The target was the antitoxin VbhA domain-containing protein from Pseudoclavibacter sp. AY1F1.

Target sequence, possibly one domain of the protein: MIYDAMREAANRLRGLYVARQNEATTEEERQRWLEKQISVRIEADAVDTFSLEAVQALRASFVARCRAEEQ

Starting nanobody (VHH) sequence: QVQLVETGGGLVQAGGSLRLSCAASGNISNAYQLGWYRQAPGKQRELVAAIFGSGLILYADSVQGRFTISRDNAKNAVYLQMNSLTPEDTAVYFCNAKFIVDPRRGEVESYWGQGTQVTVSS

Folding the sequences together gives this model.
Amino acid sequence: MIYDAMREAANRLRGLYVARQNEATTEEERQRWLEKQISVRIEADAVDTFSLEAVQALRASFVARCRAEEQ
Amino acid sequence: QVQLVETGGGLVQAGGSLRLSCAASGNISNAYQLGWYRQAPGKQRELVAAIFGSGLILYADSVQGRFTISRDNAKNAVYLQMNSLTPEDTAVYFCNAKFIVDPRRGEVESYWGQGTQVTVSS
């Protein structure tokens, strides 16, 4: 349902960040990507008990961030 | 270590407004979540509004368009402007901040204030 779609988008975004982390050449760069992945988890955890509209907005934000990373 | 103290709660008539403030003892500029939760008697604590490290701001559906979260990094504070209040907004309101404390272990630490009571009479 909408929570499943939001989690799917979050997992895709986290996967993109993990790929960037694996390609990083400095420890500072690796840590920045790792923190972005954790930030996605913080966002997803925050809306677990939230309303439908907030979950849809978060999903849309994750989708937009995925598109930005794929450019 | 961060200590959070909420102020601005009180008794207000329906249709009225309140502004909650959350003062932090430690630097909150690096928080990955800054937000307000509320808990009414007999109910689960719910997220009301949050600012995330990504810049995303989210609101619960029940407060969308009526409440505004903001932050002032210079004052190390978070605010919640609450307009068009109804009795259903009656709750204890808690300030919350989340930090990444060990990225390699995925560890997030959460800090909470003691809460401030908001009571909206009909």

All structures and outcomes described here were predicted, and none rests on a binding measurement.

Round 1 changed the binder's Tyr59 to Trp in CDR2 and Gly106 to Arg in CDR3. The variant was a poorer predicted binder than the starting design, which remained the parent sequence. Position 59 only grazed the target with either ring. Arg106 kept the backbone hydrogen bond to target Arg41, added a hydrogen bond to target Gln37 and lay against target Ile38, but binder Tyr32 lost contact with target Ile42. That loss may have outweighed the gains, although neither change was tested alone.

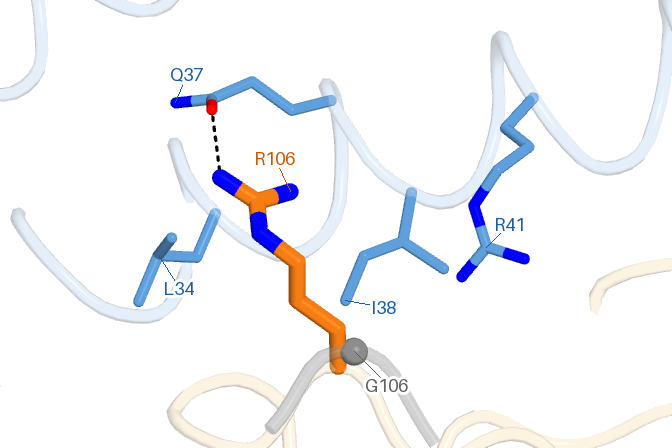
Gly106 to Arg near target Leu34, Gln37, Ile38 and Arg41, with the old side chain in gray, the new one in orange and target residues in blue. Dashes in these pictures mark polar contacts in a single prediction; the text follows the consensus of the predictions, so the two can differ.

In round 2, two CDR2 changes, Phe52 to His and Tyr59 to Met, were together computed to be strongly unfavorable. Binder Phe52 had rested on target Ile42, Glu43 and Ala46, and the variant could not be placed reliably on the target. Since Tyr59 was peripheral, the likelier cause was putting a smaller, polar ring on this largely nonpolar patch of helix.

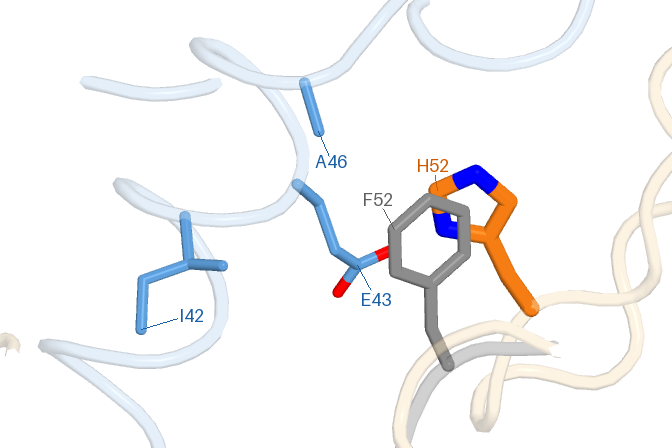
Phe52 to His beside target Ile42, Glu43 and Ala46.

Round 3 changed Phe52 to Leu alone, and the modelled interface deteriorated sharply. No dependable binding mode emerged. Leucine is hydrophobic but lacks a broad, flat face, which suggested that the patch around target Ile42 and Ala46 needed a particular shape as well as a nonpolar partner.

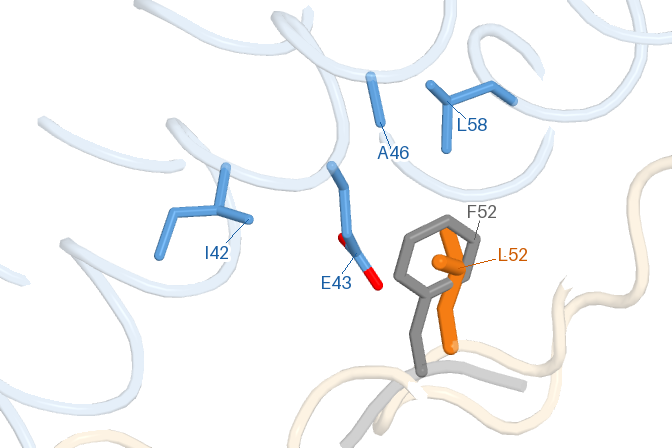
Phe52 to Leu with target Ile42, Glu43, Ala46 and Leu58.

Round 4 combined Tyr32 to His in CDR1 with Ser54 to Asp in CDR2, giving a much poorer predicted binder. In the parent sequence, Tyr32 hydrogen-bonded to target Glu35 and Ser54 to target Glu43; the variant's placement was uncertain. Aspartate would bring a negative charge up to Glu43, a plausible source of repulsion, though the histidine may also have contributed.

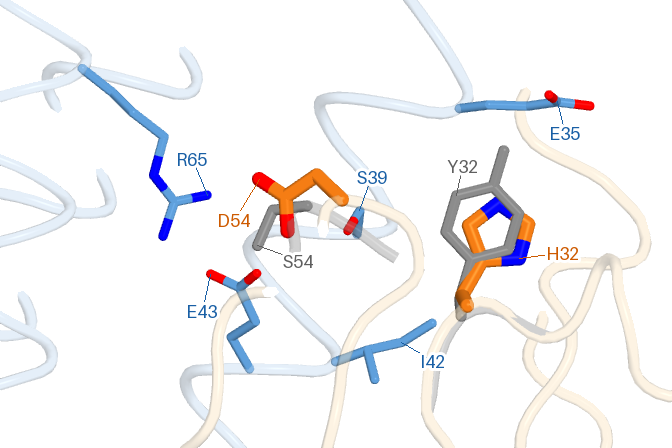
Tyr32 to His and Ser54 to Asp, overlaid on the parent's pose, near target Glu35, Ser39, Ile42, Glu43 and Arg65.

Ser54 to Leu and, in CDR3, Arg104 to Asn followed in round 5. The pair was computed to be highly unfavorable. Leucine could not hydrogen-bond to target Glu43 and merely brushed target Arg65, while binder Leu56 lost contact with target Ser61. Asn104 formed a hydrogen bond to target Arg30, apparently too little to compensate.

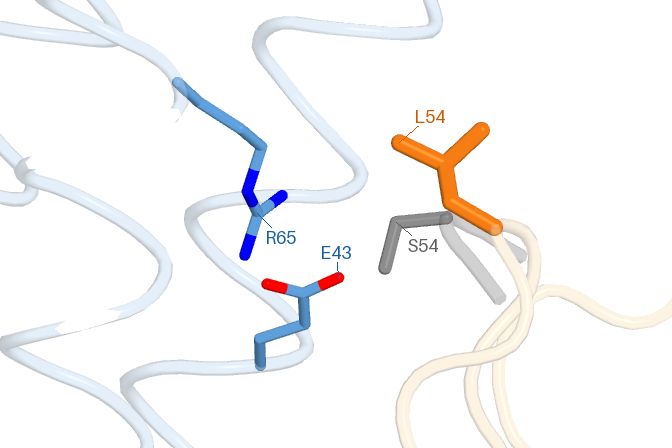
Ser54 to Leu beside target Glu43 and Arg65.

With Ile100 to Val in CDR3, the sole change of round 6, the modelled interface deteriorated greatly. Isoleucine had reached both Glu35 and Ile38 of the target, whereas valine reached only Ile38. Binder Pro103 also lost target Gln31. Removing a single carbon thus seemed enough to loosen the loop's fit along the helix.

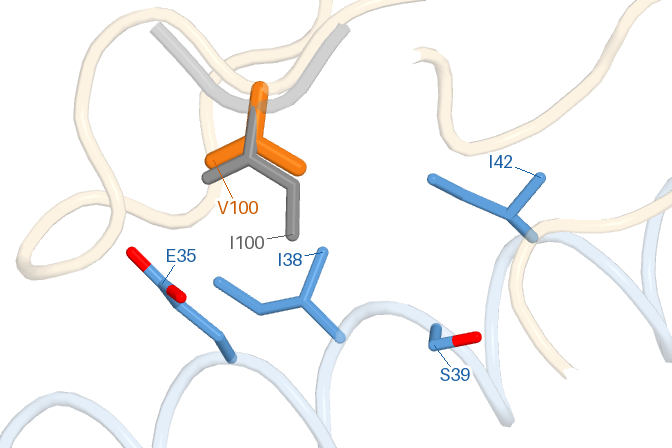
Ile100 to Val with target Glu35, Ile38, Ser39 and Ile42.

Round 7 changed Phe52 to Tyr and produced a far poorer predicted binder. The aromatic ring was preserved, yet the binder had no well-defined position on the target. The added hydroxyl may have been hard to accommodate near target Ile42, Glu43 and Ala46, since burying a polar group without a partner is costly.

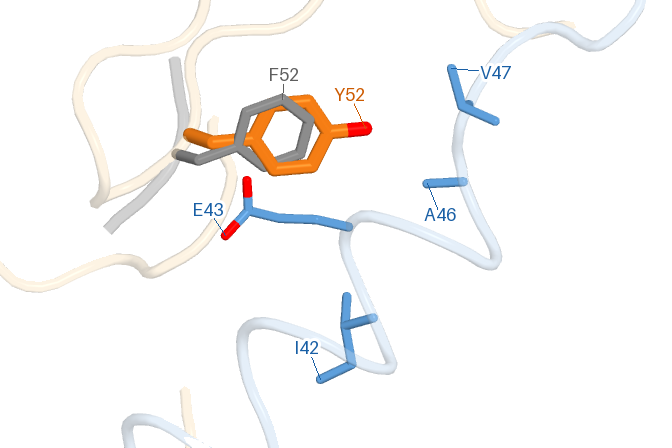
Phe52 to Tyr near target Ile42, Glu43, Ala46 and Val47.

Round 8 paired the binder's Leu58 to Val, in CDR2, with Ile100 to Val. This was computed to be very unfavorable. Both changes shortened side chains that had touched the target, at its Leu58 and at its Glu35 and Ile38 respectively, and no reliable complex was obtained. Val100 had already been damaging alone, so the effect of Val58 remained unknown.

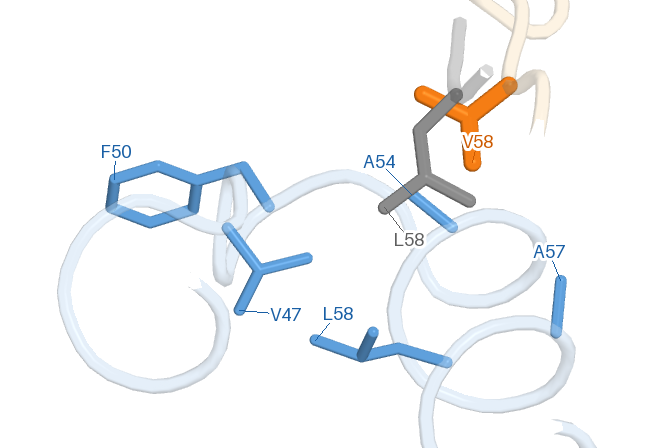
Binder Leu58 to Val among target Val47, Phe50, Ala54, Ala57 and Leu58.

Round 9 changed Leu56 to Phe in CDR2 and Pro103 to Val in CDR3. The modelled interface improved greatly, and this variant became the parent sequence. Where Leu56 had touched only target Ser61, the phenyl ring covered target Ala57, Leu58 and Ser61, and the binder's own Leu58 gained contact with target Val47. Val103 retained target Leu34 and Glu35 but gave up Gln31. Broader nonpolar burial at position 56 was a reasonable explanation, although the two changes were not separated.

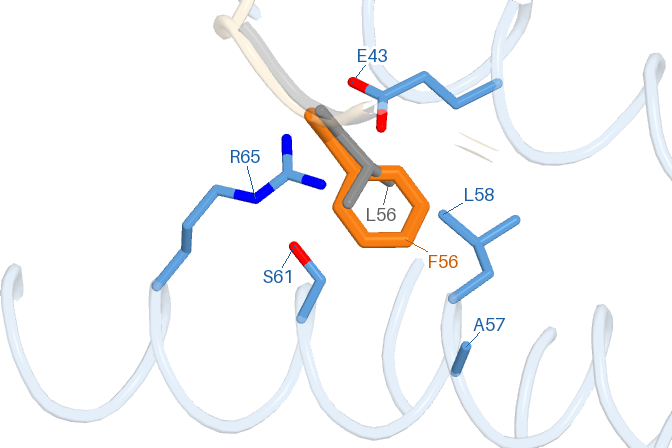
Leu56 to Phe with target Glu43, Ala57, Leu58, Ser61 and Arg65.

In round 10, Phe56 to Trp made a poorer predicted binder than the new parent sequence. The indole reached target Glu43 and Val47 but left Ser61. Contacts shifted elsewhere too: binder Leu47 and Leu58 gained target Phe50, binder Leu58 lost target Ala54, and binder Asp61 traded hydrogen bonds to the backbone of target Leu52 and Glu53 for one to target Ser51. The larger ring probably nudged the binder into a less suitable fit.

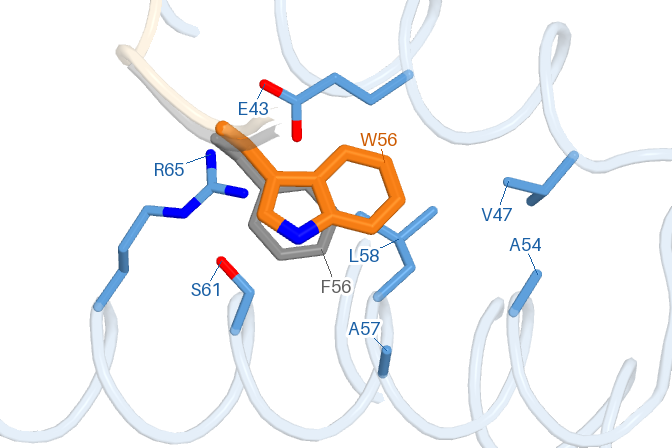
Phe56 to Trp among target Glu43, Val47, Ala57, Leu58 and Ser61.

Round 11 introduced Phe52 to Asn and Ser54 to Leu, and the modelled interface deteriorated severely. The changes removed both the ring lying on target Ile42 and Ala46 and the hydroxyl that, in this parent sequence, bonded to target Glu43 and Arg65. Either loss could account for the lack of a trustworthy binding mode.

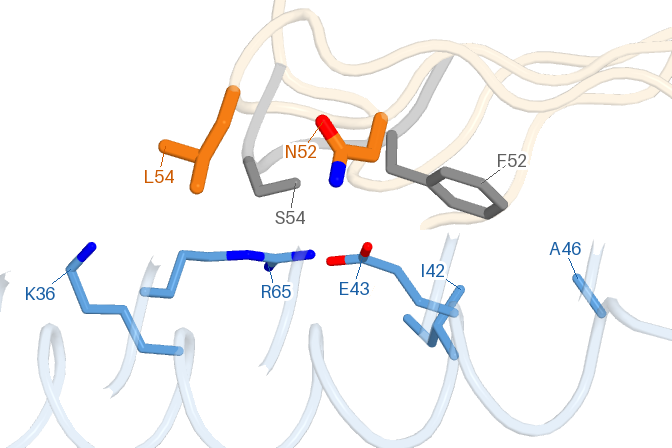
Phe52 to Asn and Ser54 to Leu, overlaid on the parent's pose, near target Ile42, Glu43, Ala46 and Arg65.

Phe52 to Asn returned in round 12 alongside binder Leu58 to Val, a combination computed to be strongly unfavorable. The variant again could not be positioned with confidence. Binder Leu58 had been nestled against target Val47 and Ala54, so the pair presumably thinned two neighboring areas of hydrophobic contact at once.

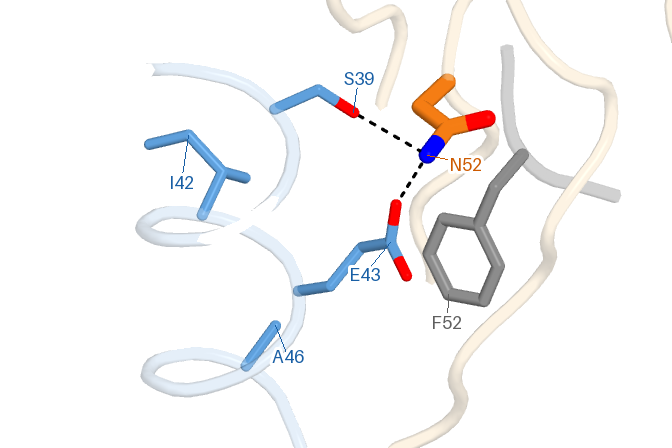
Phe52 to Asn beside target Ser39, Ile42, Glu43 and Ala46.

Round 13 changed only Ser54 to Thr. The result was a much poorer predicted binder. Threonine kept the hydrogen bond to target Glu43 but not the one to Arg65. Binder Gln33 also lost target Ile42, and binder Asp61 lost its bond to the backbone of target Ala54. A hydroxyl was evidently not sufficient, and the extra methyl group may have disturbed how the binder sat.

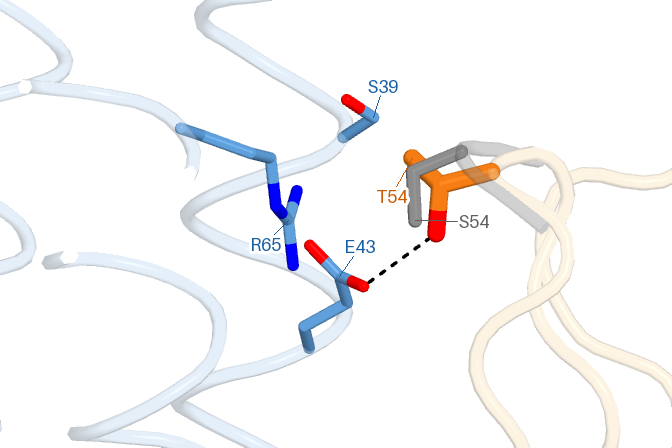
Ser54 to Thr with target Ser39, Glu43 and Arg65.

When round 14 combined Tyr32 to Leu with Phe52 to Tyr, the modelled interface deteriorated. Leu32 still touched target Ser39 and Ile42 but could not hydrogen-bond to Glu35, and Tyr52 no longer contacted target Ala46. Binder Gln33 lost target Ile42, while binder Leu47 and Leu58 shifted their contacts toward target Phe50. The setback was milder than with Tyr52 alone in round 7, but both the parent sequence and position 32 differed.

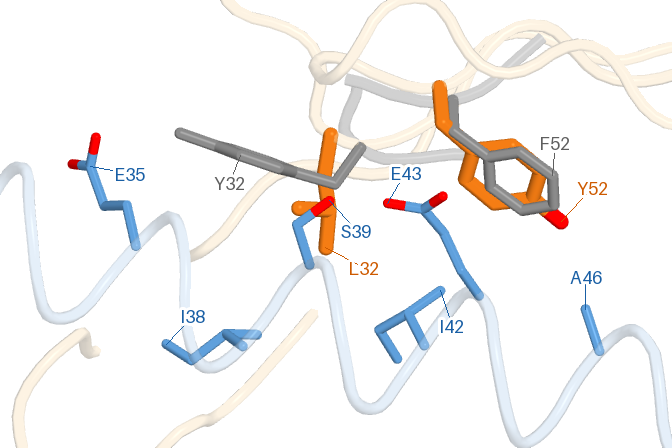
Tyr32 to Leu and Phe52 to Tyr along target Glu35, Ser39, Ile42, Glu43 and Ala46.

Round 15 tested Phe56 to Arg with Tyr59 to Ile and was computed to be highly unfavorable. No convincing placement was found. Tyr59 had only skimmed target Ala54, so the more probable cause was exchanging the ring on target Ala57 and Leu58 for a flexible, charged side chain.

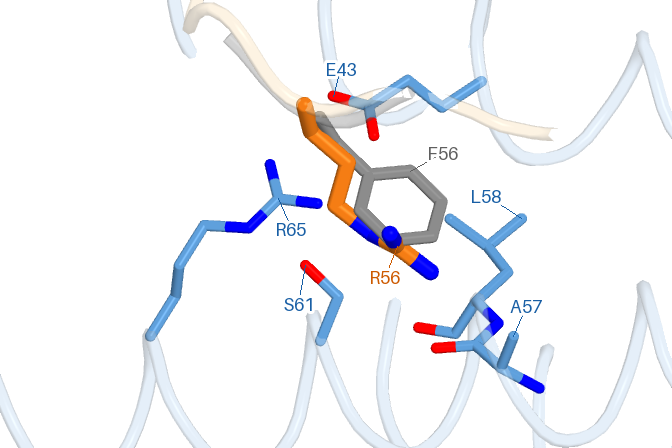
Phe56 to Arg, overlaid on the parent's pose, near target Glu43, Ala57, Leu58, Ser61 and Arg65.

Tyr32 to Ser and binder Leu58 to Phe, in round 16, gave a far poorer predicted binder. Serine scarcely reached target Ser39 and Ile42 and lost Glu35, and binder Gln33 also came away from target Ile42. Phe58 met the same target residues as leucine had, Val47 and Ala54, and binder Asp61 gained a hydrogen bond to target Ser51. Reduced coverage of Ile42 may have mattered, but crowding by Phe58 could not be excluded.

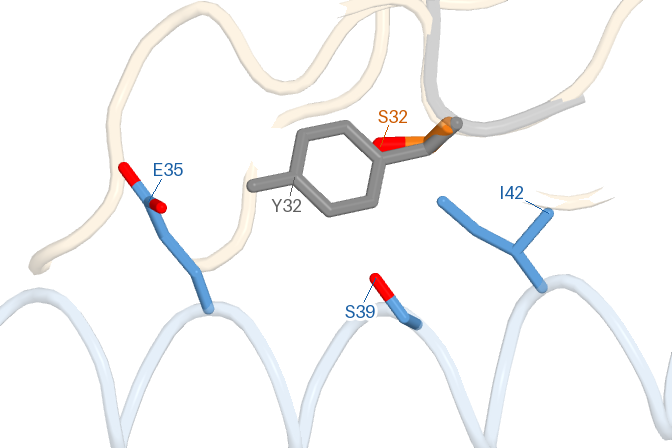
Tyr32 to Ser beside target Glu35, Ser39 and Ile42.

Round 17 changed Ser54 to Gly, and the modelled interface deteriorated sharply. The binding mode became uncertain. Glycine has no hydroxyl to offer target Glu43 or Arg65 and also makes a loop more flexible, and either effect could have been responsible.

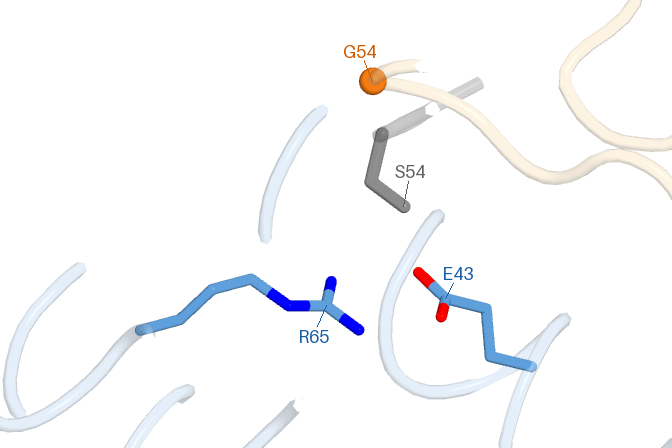
Ser54 to Gly, overlaid on the parent's pose, with target Glu43 and Arg65.

In round 18, Tyr32 to Gln was computed to be favorable and was carried into the parent sequence. Glutamine stayed against target Ile42 and hydrogen-bonded to target Ser39, where tyrosine had bonded to Glu35. Its methylene groups and amide tip may have suited these adjacent nonpolar and polar residues, though the contacts alone did not show why the exchange helped.

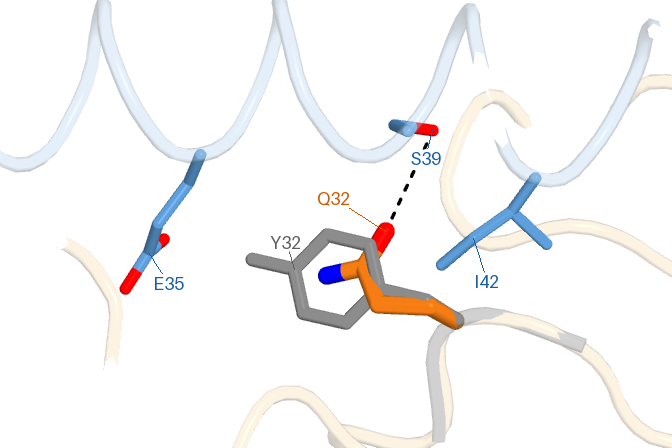
Tyr32 to Gln beside target Glu35, Ser39 and Ile42.

Round 19 changed Val103 to Ile, which was computed to be essentially neutral, so the parent sequence kept valine. Isoleucine added target Gln31 to the contacts with Leu34 and Glu35, and binder Gln32 gained a hydrogen bond to target Glu35. The extra contacts brought no clear predicted benefit.

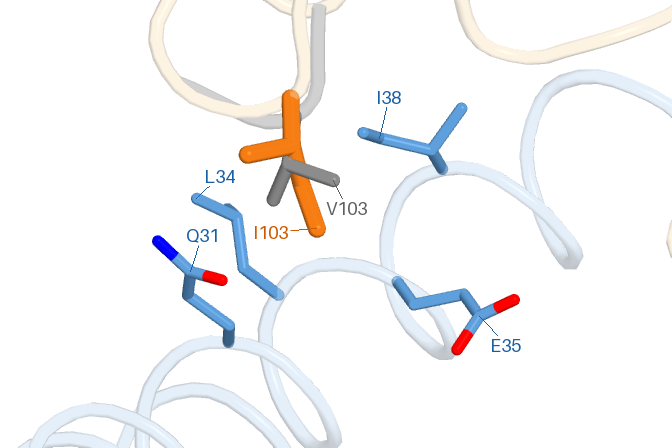
Val103 to Ile with target Gln31, Leu34, Glu35 and Ile38.

The best design overall came from round 18 and carried Tyr32 to Gln, Leu56 to Phe and Pro103 to Val. It was a far better predicted binder than the starting design, with a confidently modelled interface.

Final sequence: QVQLVETGGGLVQAGGSLRLSCAASGNISNAQQLGWYRQAPGKQRELVAAIFGSGFILYADSVQGRFTISRDNAKNAVYLQMNSLTPEDTAVYFCNAKFIVDVRRGEVESYWGQGTQVTVSS

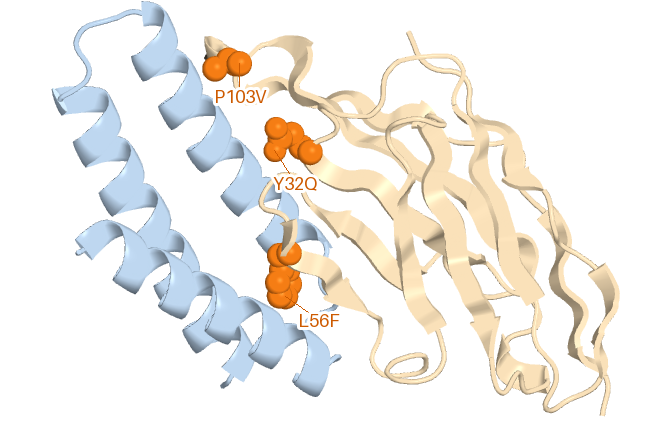
The whole final complex, with the target in pale blue, the binder in pale orange and side chains that differ from the start as orange spheres.

Against this target, the predictions favored closely fitted nonpolar contact supported by specific hydrogen bonds. In CDR2, they favored Phe52 on target Ile42, Glu43 and Ala46, the small hydroxyl-bearing Ser54 at target Glu43, and Phe56, introduced together with Val103, over target Ala57, Leu58 and Ser61. CDR1 did best with Gln32 spanning target Ser39 and Ile42. In CDR3, position 100 needed isoleucine's reach to target Glu35 and Ile38, whereas position 103 accepted valine or isoleucine.

Other binder contacts appeared in the final model but were not tested individually. Gln33 and Val108 lay on target Ile42, framework Leu47 on target Ala46, and Leu58 on target Val47 and Ala54. Framework Asp61 bonded to the target backbone from Leu52 to Ala54 despite the like charge of Glu53, Arg104 formed a salt bridge with target Glu27, and the Gly106 backbone bonded to target Arg41.

The predictions argued against replacing binder Phe52 or Ser54, even with close relatives, against shortening Ile100, and against tryptophan at position 56. Less directly, they also disfavored an acid facing target Glu43 and an arginine on the nonpolar patch at target Ala57 and Leu58.